# Mutating a minibinder against a Crocinitomix ABC transporter ATPase

The starting design is a 66-residue helical minibinder that rests its second and third helices against an ABC transporter ATPase from Crocinitomix, or possibly a single domain of that protein. All structures and binding effects described here are computational predictions, not experimental measurements.

Target sequence: MLNLAPHSRLWIYQANKFLTEEEQKTISEEISEFIKGWASHGNELYGDFSIQNDLFLMVGADESKSPTSGCSIDSLTRKVQEIGGKMKIDFFNRLNIAYEDPSTKIHLVSLGEFKNLMSSDTITGQTTVYNNLVETVADLDENWRTKVKDSWHTNILQIL

Starting binder sequence: SLIGELEDIHENATYKDFDDYLKTFQRYHGIVDEVKERYGPNSPEYLRAMEMLVLTFREPLLDFMQ

Backbone model:
């Protein structure tokens, strides 16, 4: 859980595979060090991070004292790309869809496979998916874990 | 107008990455939902809006999926 105010900006990076304990330790060390030096407009950002479900790297910043800038957001993106490159993990492919089965176990599938699973009723409008486009800590608590019927997942299938 | 907003997005549709695409798609789809609510699901306005949705977003989605 992020130790940040609800209005804090949030970025969610879903890995393309489930992360081992050692991978999570390495990622945590790298992100912790990045956050210590993370700045906007010459001021230190109040940031935090969390790794959830062995899959989601979440980075946040409280903008009340120092708002994020294009440069500070770009540096975060570059750091996550660097970590992913070294560890052979892709954090940027939104077409890797995470969903929960009825036992709440998380599965990763391609968008094409997701469509096939919808056709066979393995995935339904009631299935839990993750809206990784939420932008604040408050939205994480309310809108991140959501149902297919309420998410971009159902809408994007209309045009395939 | 709602249709005018859809046309503006269609004419200006470029995306730096898939996150940008999804945000634009969600905004567009929200307007299509408003058209459906206002005019009905069998109206020429809604059918036009759905046609425009496909024309605007399908090919870029297929490009990202490669």
């Amino acid at each position: 859980m992020l130790n940040l105010a609800p209005h804090s900006r949030l970025w969610i990076y879903q890995a393309n595979k489930f992360l081992t304990e050692e991978e999570q330790k390495t990622i945590s060390e790298e992100i912790s060090e990045f956050i210590k030096g993370w700045a906007s407009h010459g001021n230190e950002l109040y940031g935090d991070f969390s790794i959830q479900n062995d899959l989601f790297l979440m980075v946040g910043a409280d903008e009340s004292k120092s708002p994020t800038s294009g440069c500070s957001i770009d540096s975060l993106t570059r750091k996550v790309q660097e970590i992913g490159g070294k560890m052979k993990i892709d954090f940027f492919n939104r077409l890797n869809i995470a969903y929960e089965d009825p036992s709440t176990k998380i599965h990763l599938v391609s968008l094409g496979e997701f469509k096939n699973l919808m056709s066979s009723d393995t995935i339904t409008g009631q299935t839990t998916v993750y809206n990784n486009l939420v932008e604040t800590v408050a939205d994480l608590d309310e809108n991140w874990r959501t149902k297919v019927k309420d998410s971009w997942h159902t809408n994007i299938l209309q045009i395939l | 107008s709602l249709i005018g907003e859809l046309e503006d997005i269609h004419e200006n549709a470029t995306y730096k990455d898939f996150d940008d695409y999804l945000k634009t798609f969600q905004r567009y789809h929200g307007i299509v939902d408003e058209v459906k609510e206002r005019y009905g699901p069998n109206s020429p306005e809604y059918l036009r809006a759905m046609e425009m949705l496909v024309l605007t977003f399908r090919e870029p989605l297929l490009d990202f999926m490669q």

The target presents a helical stretch bearing Trp152, Asn155, Ile156, Gln158 and Ile159. Around it lie the helix residue Leu111 and the loop residues Arg94, Leu95, Leu133, Glu135 and Leu160.

The binder's second helix lays Phe18, Tyr21, Leu22 and Phe25 against this surface. From the same helix, Asp19 and Lys23 form salt bridges with target Arg94 and Glu135, while Gln26 and His29 form hydrogen bonds with target Asn155 and Gln158, respectively. The third helix contributes Leu53, Arg58, Leu61 and Met65.

Each mutant is compared with the parent sequence, the best design up to that point. Mutations are always in the binder.

## F18I, L22T and F25L

When F18I, L22T and F25L are introduced, predicted binding declines sharply. In the parent, Phe18 lies against target Arg94 and Leu95, Leu22 against Leu133 and Trp152, and Phe25 against Asn155, Ile156 and Ile159. The mutant cannot be placed reliably on the target. All three replacements are smaller, so lost hydrophobic surface is a likely cause, though their separate effects are unknown.

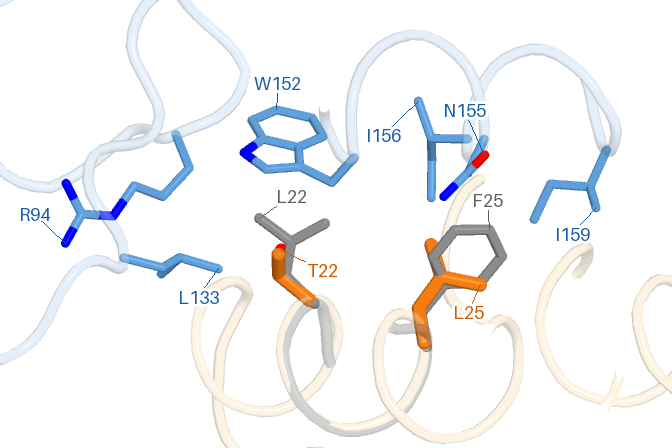
F25L and L22T overlaid on the parent's pose near target Trp152, Ile156 and Ile159, with old side chains gray, new ones orange and target residues blue. In every panel, a dashed line is a polar contact in that particular model; the text counts only contacts that most of the models share.

## Q26M

With Q26M, predicted affinity improves over the parent sequence. Gln26 touches target Trp152 and hydrogen-bonds to Asn155; methionine gives up that bond and rests against both residues. Binder His29 now hydrogen-bonds to Asn155, and Leu22 gains contact with target Ile156. A flexible, nonpolar chain probably suits the tryptophan ring better than an amide does. This mutant becomes the parent.

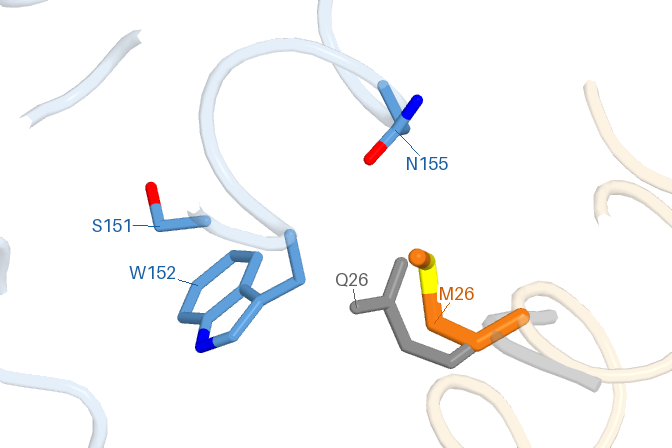
Q26M beside target Trp152 and Asn155.

## L62F and M65Q

If L62F and M65Q are engineered into the binder, the target is expected to find it a much looser partner. Leu62 only grazes target Leu160, whereas Met65 nestles among Leu95, Leu111 and Leu160. No dependable binding arrangement emerges for the mutant. A polar amide would suit that leucine cluster poorly, but the bulkier Phe62 may also contribute.

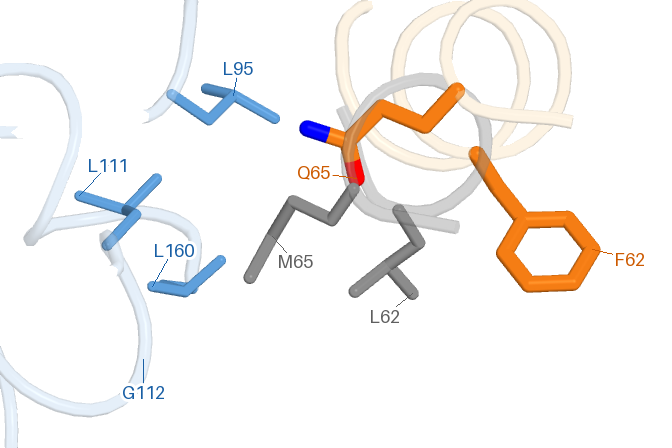
M65Q and L62F overlaid on the parent's pose near target Leu95, Leu111 and Leu160.

## D17N

When D17N is introduced, predicted binding declines. This mutation removes a negative charge from a binder loop, where neither side chain makes a lasting contact with the target. Binder Leu22 loses its contact with target Ile156, which hints at an indirect effect, but the contacts offer no direct explanation.

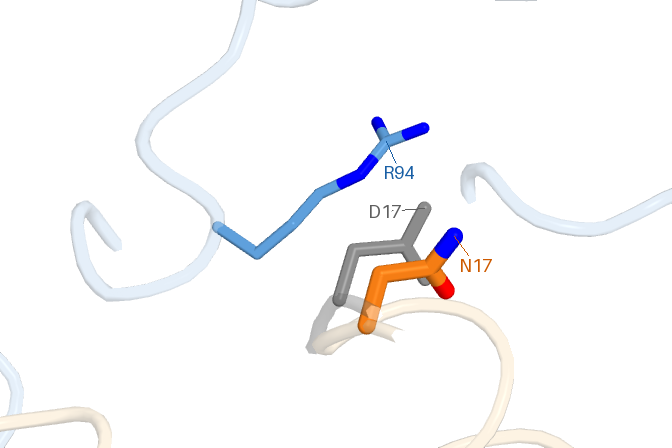
D17N with target Arg94.

## K23H, H29S and F57I

For K23H, H29S and F57I together, computed affinity falls far below the parent's. His23 touches target Leu133 and Glu135 but lacks the salt bridge that lysine makes with Glu135. The short Ser29 keeps a hydrogen bond to target Asn155, yet loses histidine's packing there and its bond to Gln158. Residue 57 only brushes target Ile159 in either form, and binder Leu53 loses contact with that isoleucine. The missing polar interactions are plausible causes, although none is tested alone.

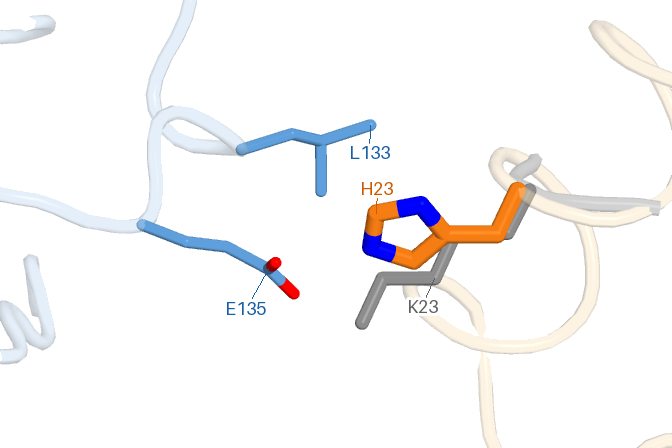
K23H beside target Leu133 and Glu135.

## H10R

If H10R is engineered into the binder, the target is predicted to find it a tighter partner. Position 10 lies in the first helix, and neither residue engages the target consistently. Arginine generally favors helices more than histidine does, but the contacts do not account for the gain. The mutation is carried forward.

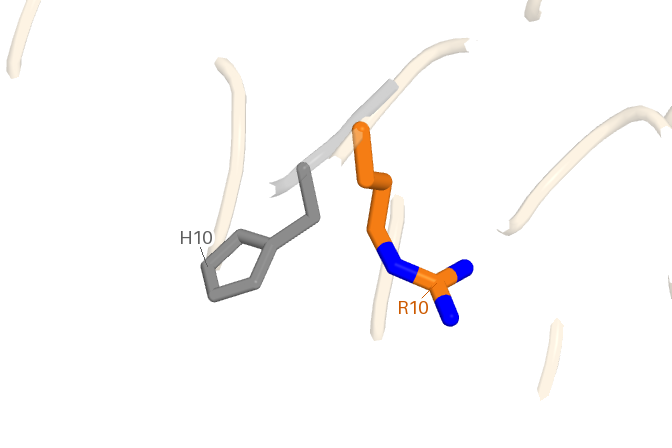
H10R, with no target residue close enough to be drawn.

## F18H, Y21L and L62M

When F18H, Y21L and L62M are introduced, modelled binding declines steeply, and the mutant's position on the target becomes uncertain. In the parent, Tyr21 now only skims target Ile156 and Ile159, and Leu62 skims Leu160. Phe18 has firmer contacts, with target Arg94 and Leu95, so the smaller, more polar histidine is a reasonable suspect. The other mutations cannot be excluded.

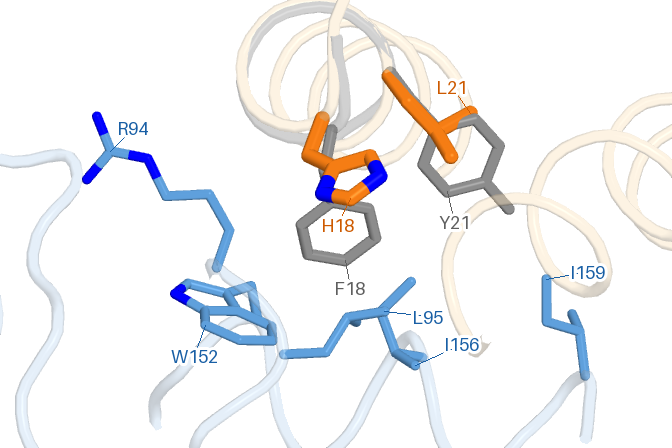
F18H and Y21L overlaid on the parent's pose near target Arg94, Leu95 and Ile156.

## L53F

With L53F, predicted affinity is diminished relative to the parent sequence. Leucine and phenylalanine at this third-helix position both lie against target Ile159. The ring adds bulk without finding a new partner. It may fit less comfortably, though the contacts alone do not show why.

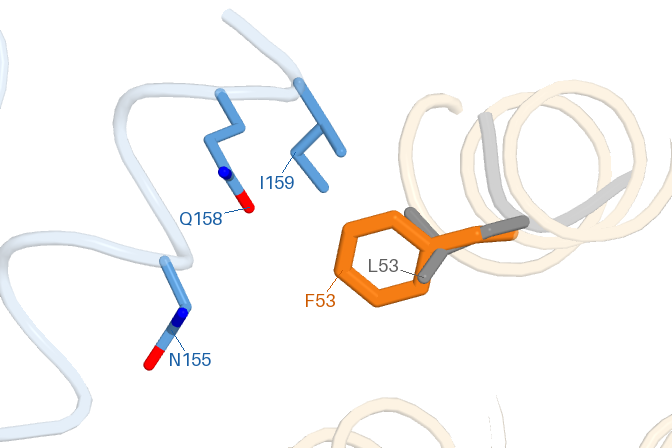
L53F near target Gln158 and Ile159.

## Y21V and F25Q

If Y21V and F25Q are engineered into the binder, the target is expected to hold it far more loosely. The mutant has no well-defined binding mode. Glutamine puts a polar group where Phe25 covers target Ile156 and Ile159, probably a poor exchange. Tyr21 touches those isoleucines only lightly, but the small, branched valine could weaken the binder's helix.

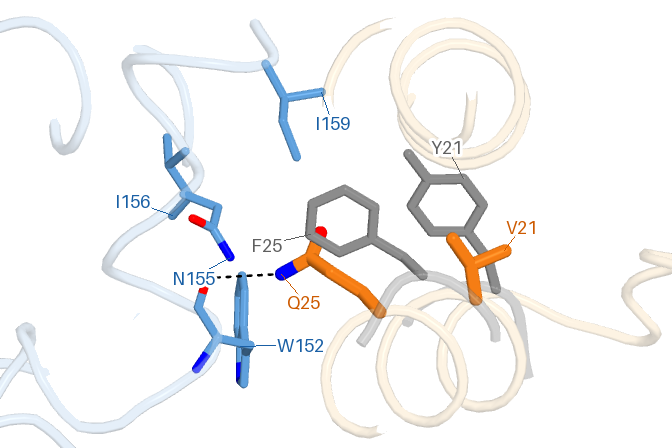
F25Q and Y21V near target Asn155, Ile156 and Ile159.

## T14K, D20E and M50W

When T14K, D20E and M50W are introduced, predicted binding improves. Positions 14, in a loop, and 20, in the second helix, have no persistent target contacts before or after. Met50 in the third helix also has none, but the larger tryptophan reaches target Gln158. That added surface may explain the gain, although the other mutations could share in it. All three enter the parent sequence.

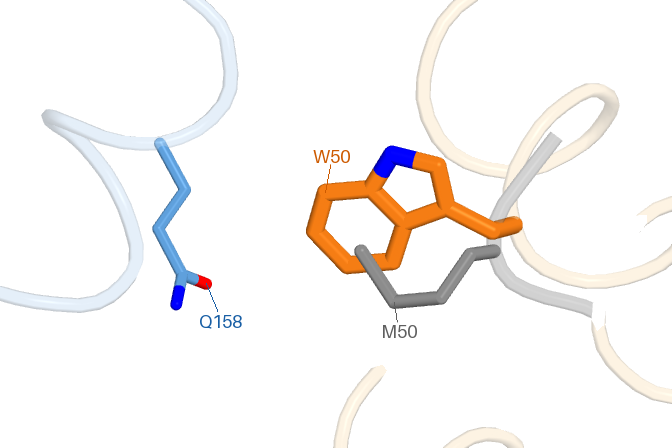
M50W beside target Gln158.

## Y21F and Y39K

For Y21F and Y39K together, computed affinity rises above the parent's. Phe21 keeps the aromatic ring, drops the hydroxyl and only grazes target Ile156. Residue 39, farther along the second helix, has no regular target contact in either form. Meanwhile, binder Trp50 and Val54 gain contact with target Ile159, suggesting that the third helix settles more closely. Either mutation could be responsible, and both are kept.

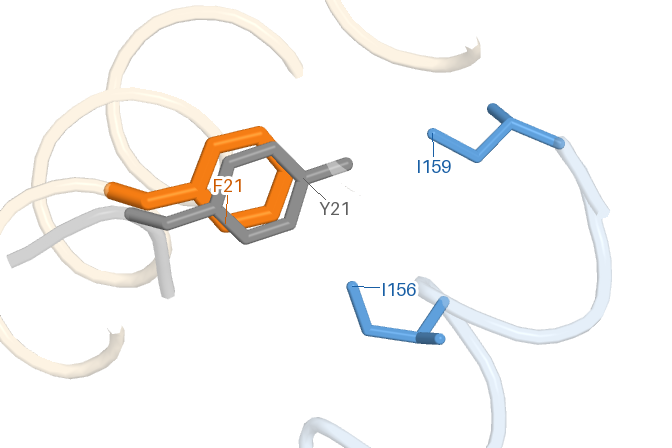
Y21F near target Ile156 and Ile159.

## F18E

If F18E is engineered into the binder, the target is predicted to find it a far looser partner. By this stage Phe18 touches target Trp152 as well as Arg94 and Leu95. Glutamate might seem a natural match for the arginine, yet the mutant cannot be positioned with confidence. This single mutation suggests that the site needs a nonpolar ring more than a complementary charge.

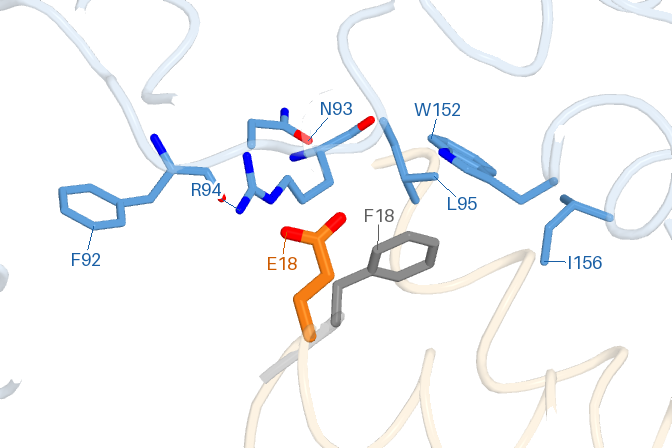
F18E overlaid on the parent's pose near target Arg94, Leu95 and Trp152.

## F18N, R58V and L62A

When F18N, R58V and L62A are introduced, predicted binding drops sharply, again without a reliable arrangement of the complex. Asparagine removes the ring at position 18, valine lacks the side-chain donor with which Arg58 hydrogen-bonds to the backbone of target Ile159, and alanine shortens a residue that brushes target Leu160. The result fits the other Phe18 replacements but does not establish how much Arg58 matters.

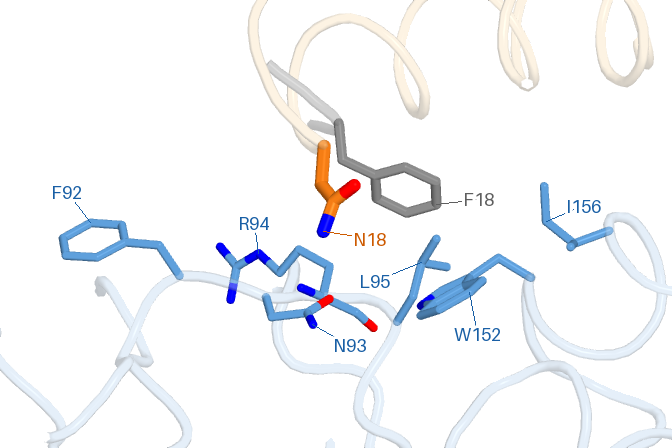
F18N overlaid on the parent's pose near target Arg94, Leu95 and Trp152.

## D19E, L22N and F57L

With D19E, L22N and F57L, modelled affinity is greatly diminished, and no trustworthy placement is found. Glu19 retains the charge that pairs Asp19 with target Arg94, but on a longer chain. Phe57 has only glancing contact with target Ile159. L22N is the most drastic chemical change, putting an amide among target Leu133, Trp152 and Ile156, and is a likely but unproven cause.

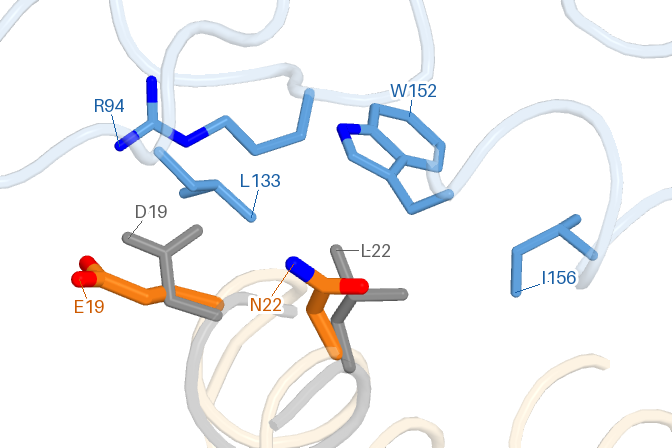
L22N and D19E overlaid on the parent's pose near target Arg94, Leu133 and Trp152.

## F25Y

If F25Y is engineered into the binder, the target is expected to find it a much looser partner. Tyrosine preserves the contacts with target Asn155, Ile156 and Ile159 and even adds a hydrogen bond to the Asn155 backbone, so the contacts do not explain the loss. Perhaps fitting the hydroxyl into this snug site and stripping away its water cost more than the bond returns.

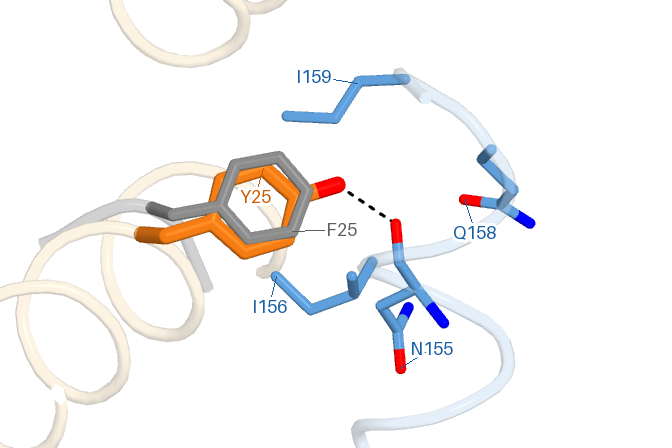
F25Y among target Asn155, Ile156 and Ile159.

## F25W and V54I

When F25W and V54I are introduced, predicted binding declines markedly. Ile54 touches target Ile159 as valine does, but Trp25 keeps only Asn155 and Ile159, losing Ile156. Binder Leu22 also loses target Ile156, Met26 loses Asn155, and His29 loses its hydrogen bond to Gln158. This pattern suggests that extra bulk, most plausibly the tryptophan's, displaces the second helix.

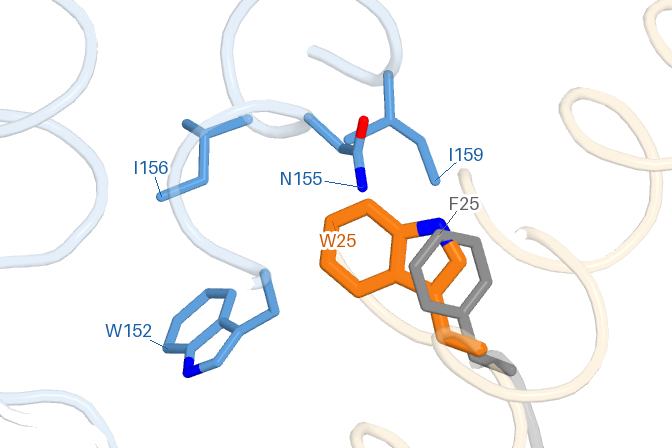
F25W near target Asn155, Ile156 and Ile159.

## M26N

With M26N, computed affinity falls far below that of the parent sequence. Methionine rests against target Trp152 and Asn155, whereas asparagine only skims these residues and Leu133. Binder His29 also loses its hydrogen bond to Asn155. Taken with the glutamine of the starting design, this suggests that position 26 benefits from both length and nonpolar character.

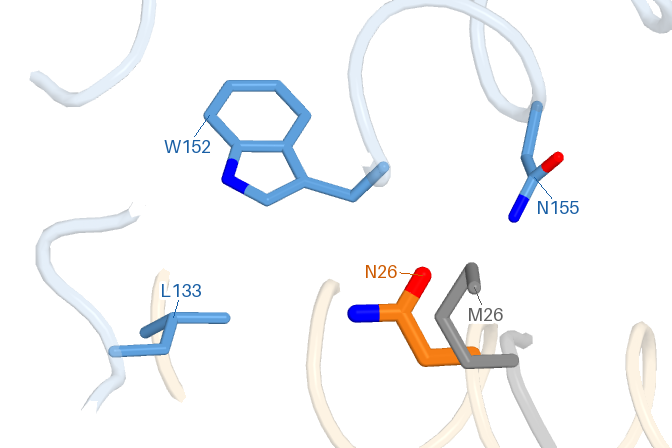
M26N near target Leu133, Trp152 and Asn155.

## The resulting design

The best design overall is the mutant that added Y21F and Y39K. It carries H10R, T14K, D20E, Y21F, Q26M, Y39K and M50W, has a confidently modelled interface, and is predicted to bind far better than the starting design.

Final binder sequence: SLIGELEDIRENAKYKDFDEFLKTFMRYHGIVDEVKERKGPNSPEYLRAWEMLVLTFREPLLDFMQ

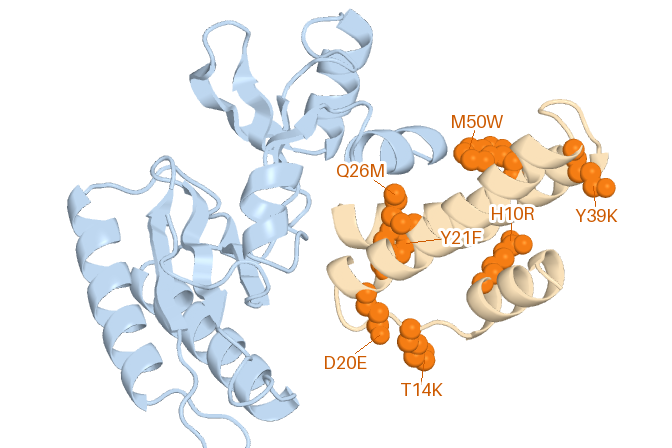
The whole final complex, with the target pale blue, the binder pale orange and side chains that differ from the start as orange spheres.

## What this target wants from a binder

The predictions favor a nonpolar strip along the binder's second helix: phenylalanine at 18 against target Arg94, Leu95 and Trp152, leucine at 22 against Leu133, Trp152 and Ile156, phenylalanine at 25 over Ile156 and Ile159, and methionine at 26 beside Trp152. Single mutations support the choices at 18, 25 and 26, while the evidence for 22 comes from combined mutants.

In the favored design, the third helix extends this cover. Trp50 meets target Gln158 and Ile159, Val54 and Leu61 also lie against Ile159, and Met65 sits among Leu95, Leu111 and Leu160. Polar residues complete the interface: binder Asp19 pairs with target Arg94, Lys23 with Glu135, His29 with Asn155 and Gln158, and Arg58 with the Ile159 backbone. Their individual contributions remain untested.

The predictions disfavor small or polar replacements in the nonpolar strip, even where a charge pair or hydrogen bond looks available, as well as larger rings at position 25 and phenylalanine at 53. They also favor keeping Asp17 and Arg10, which shows that residues without direct target contacts deserve attention too.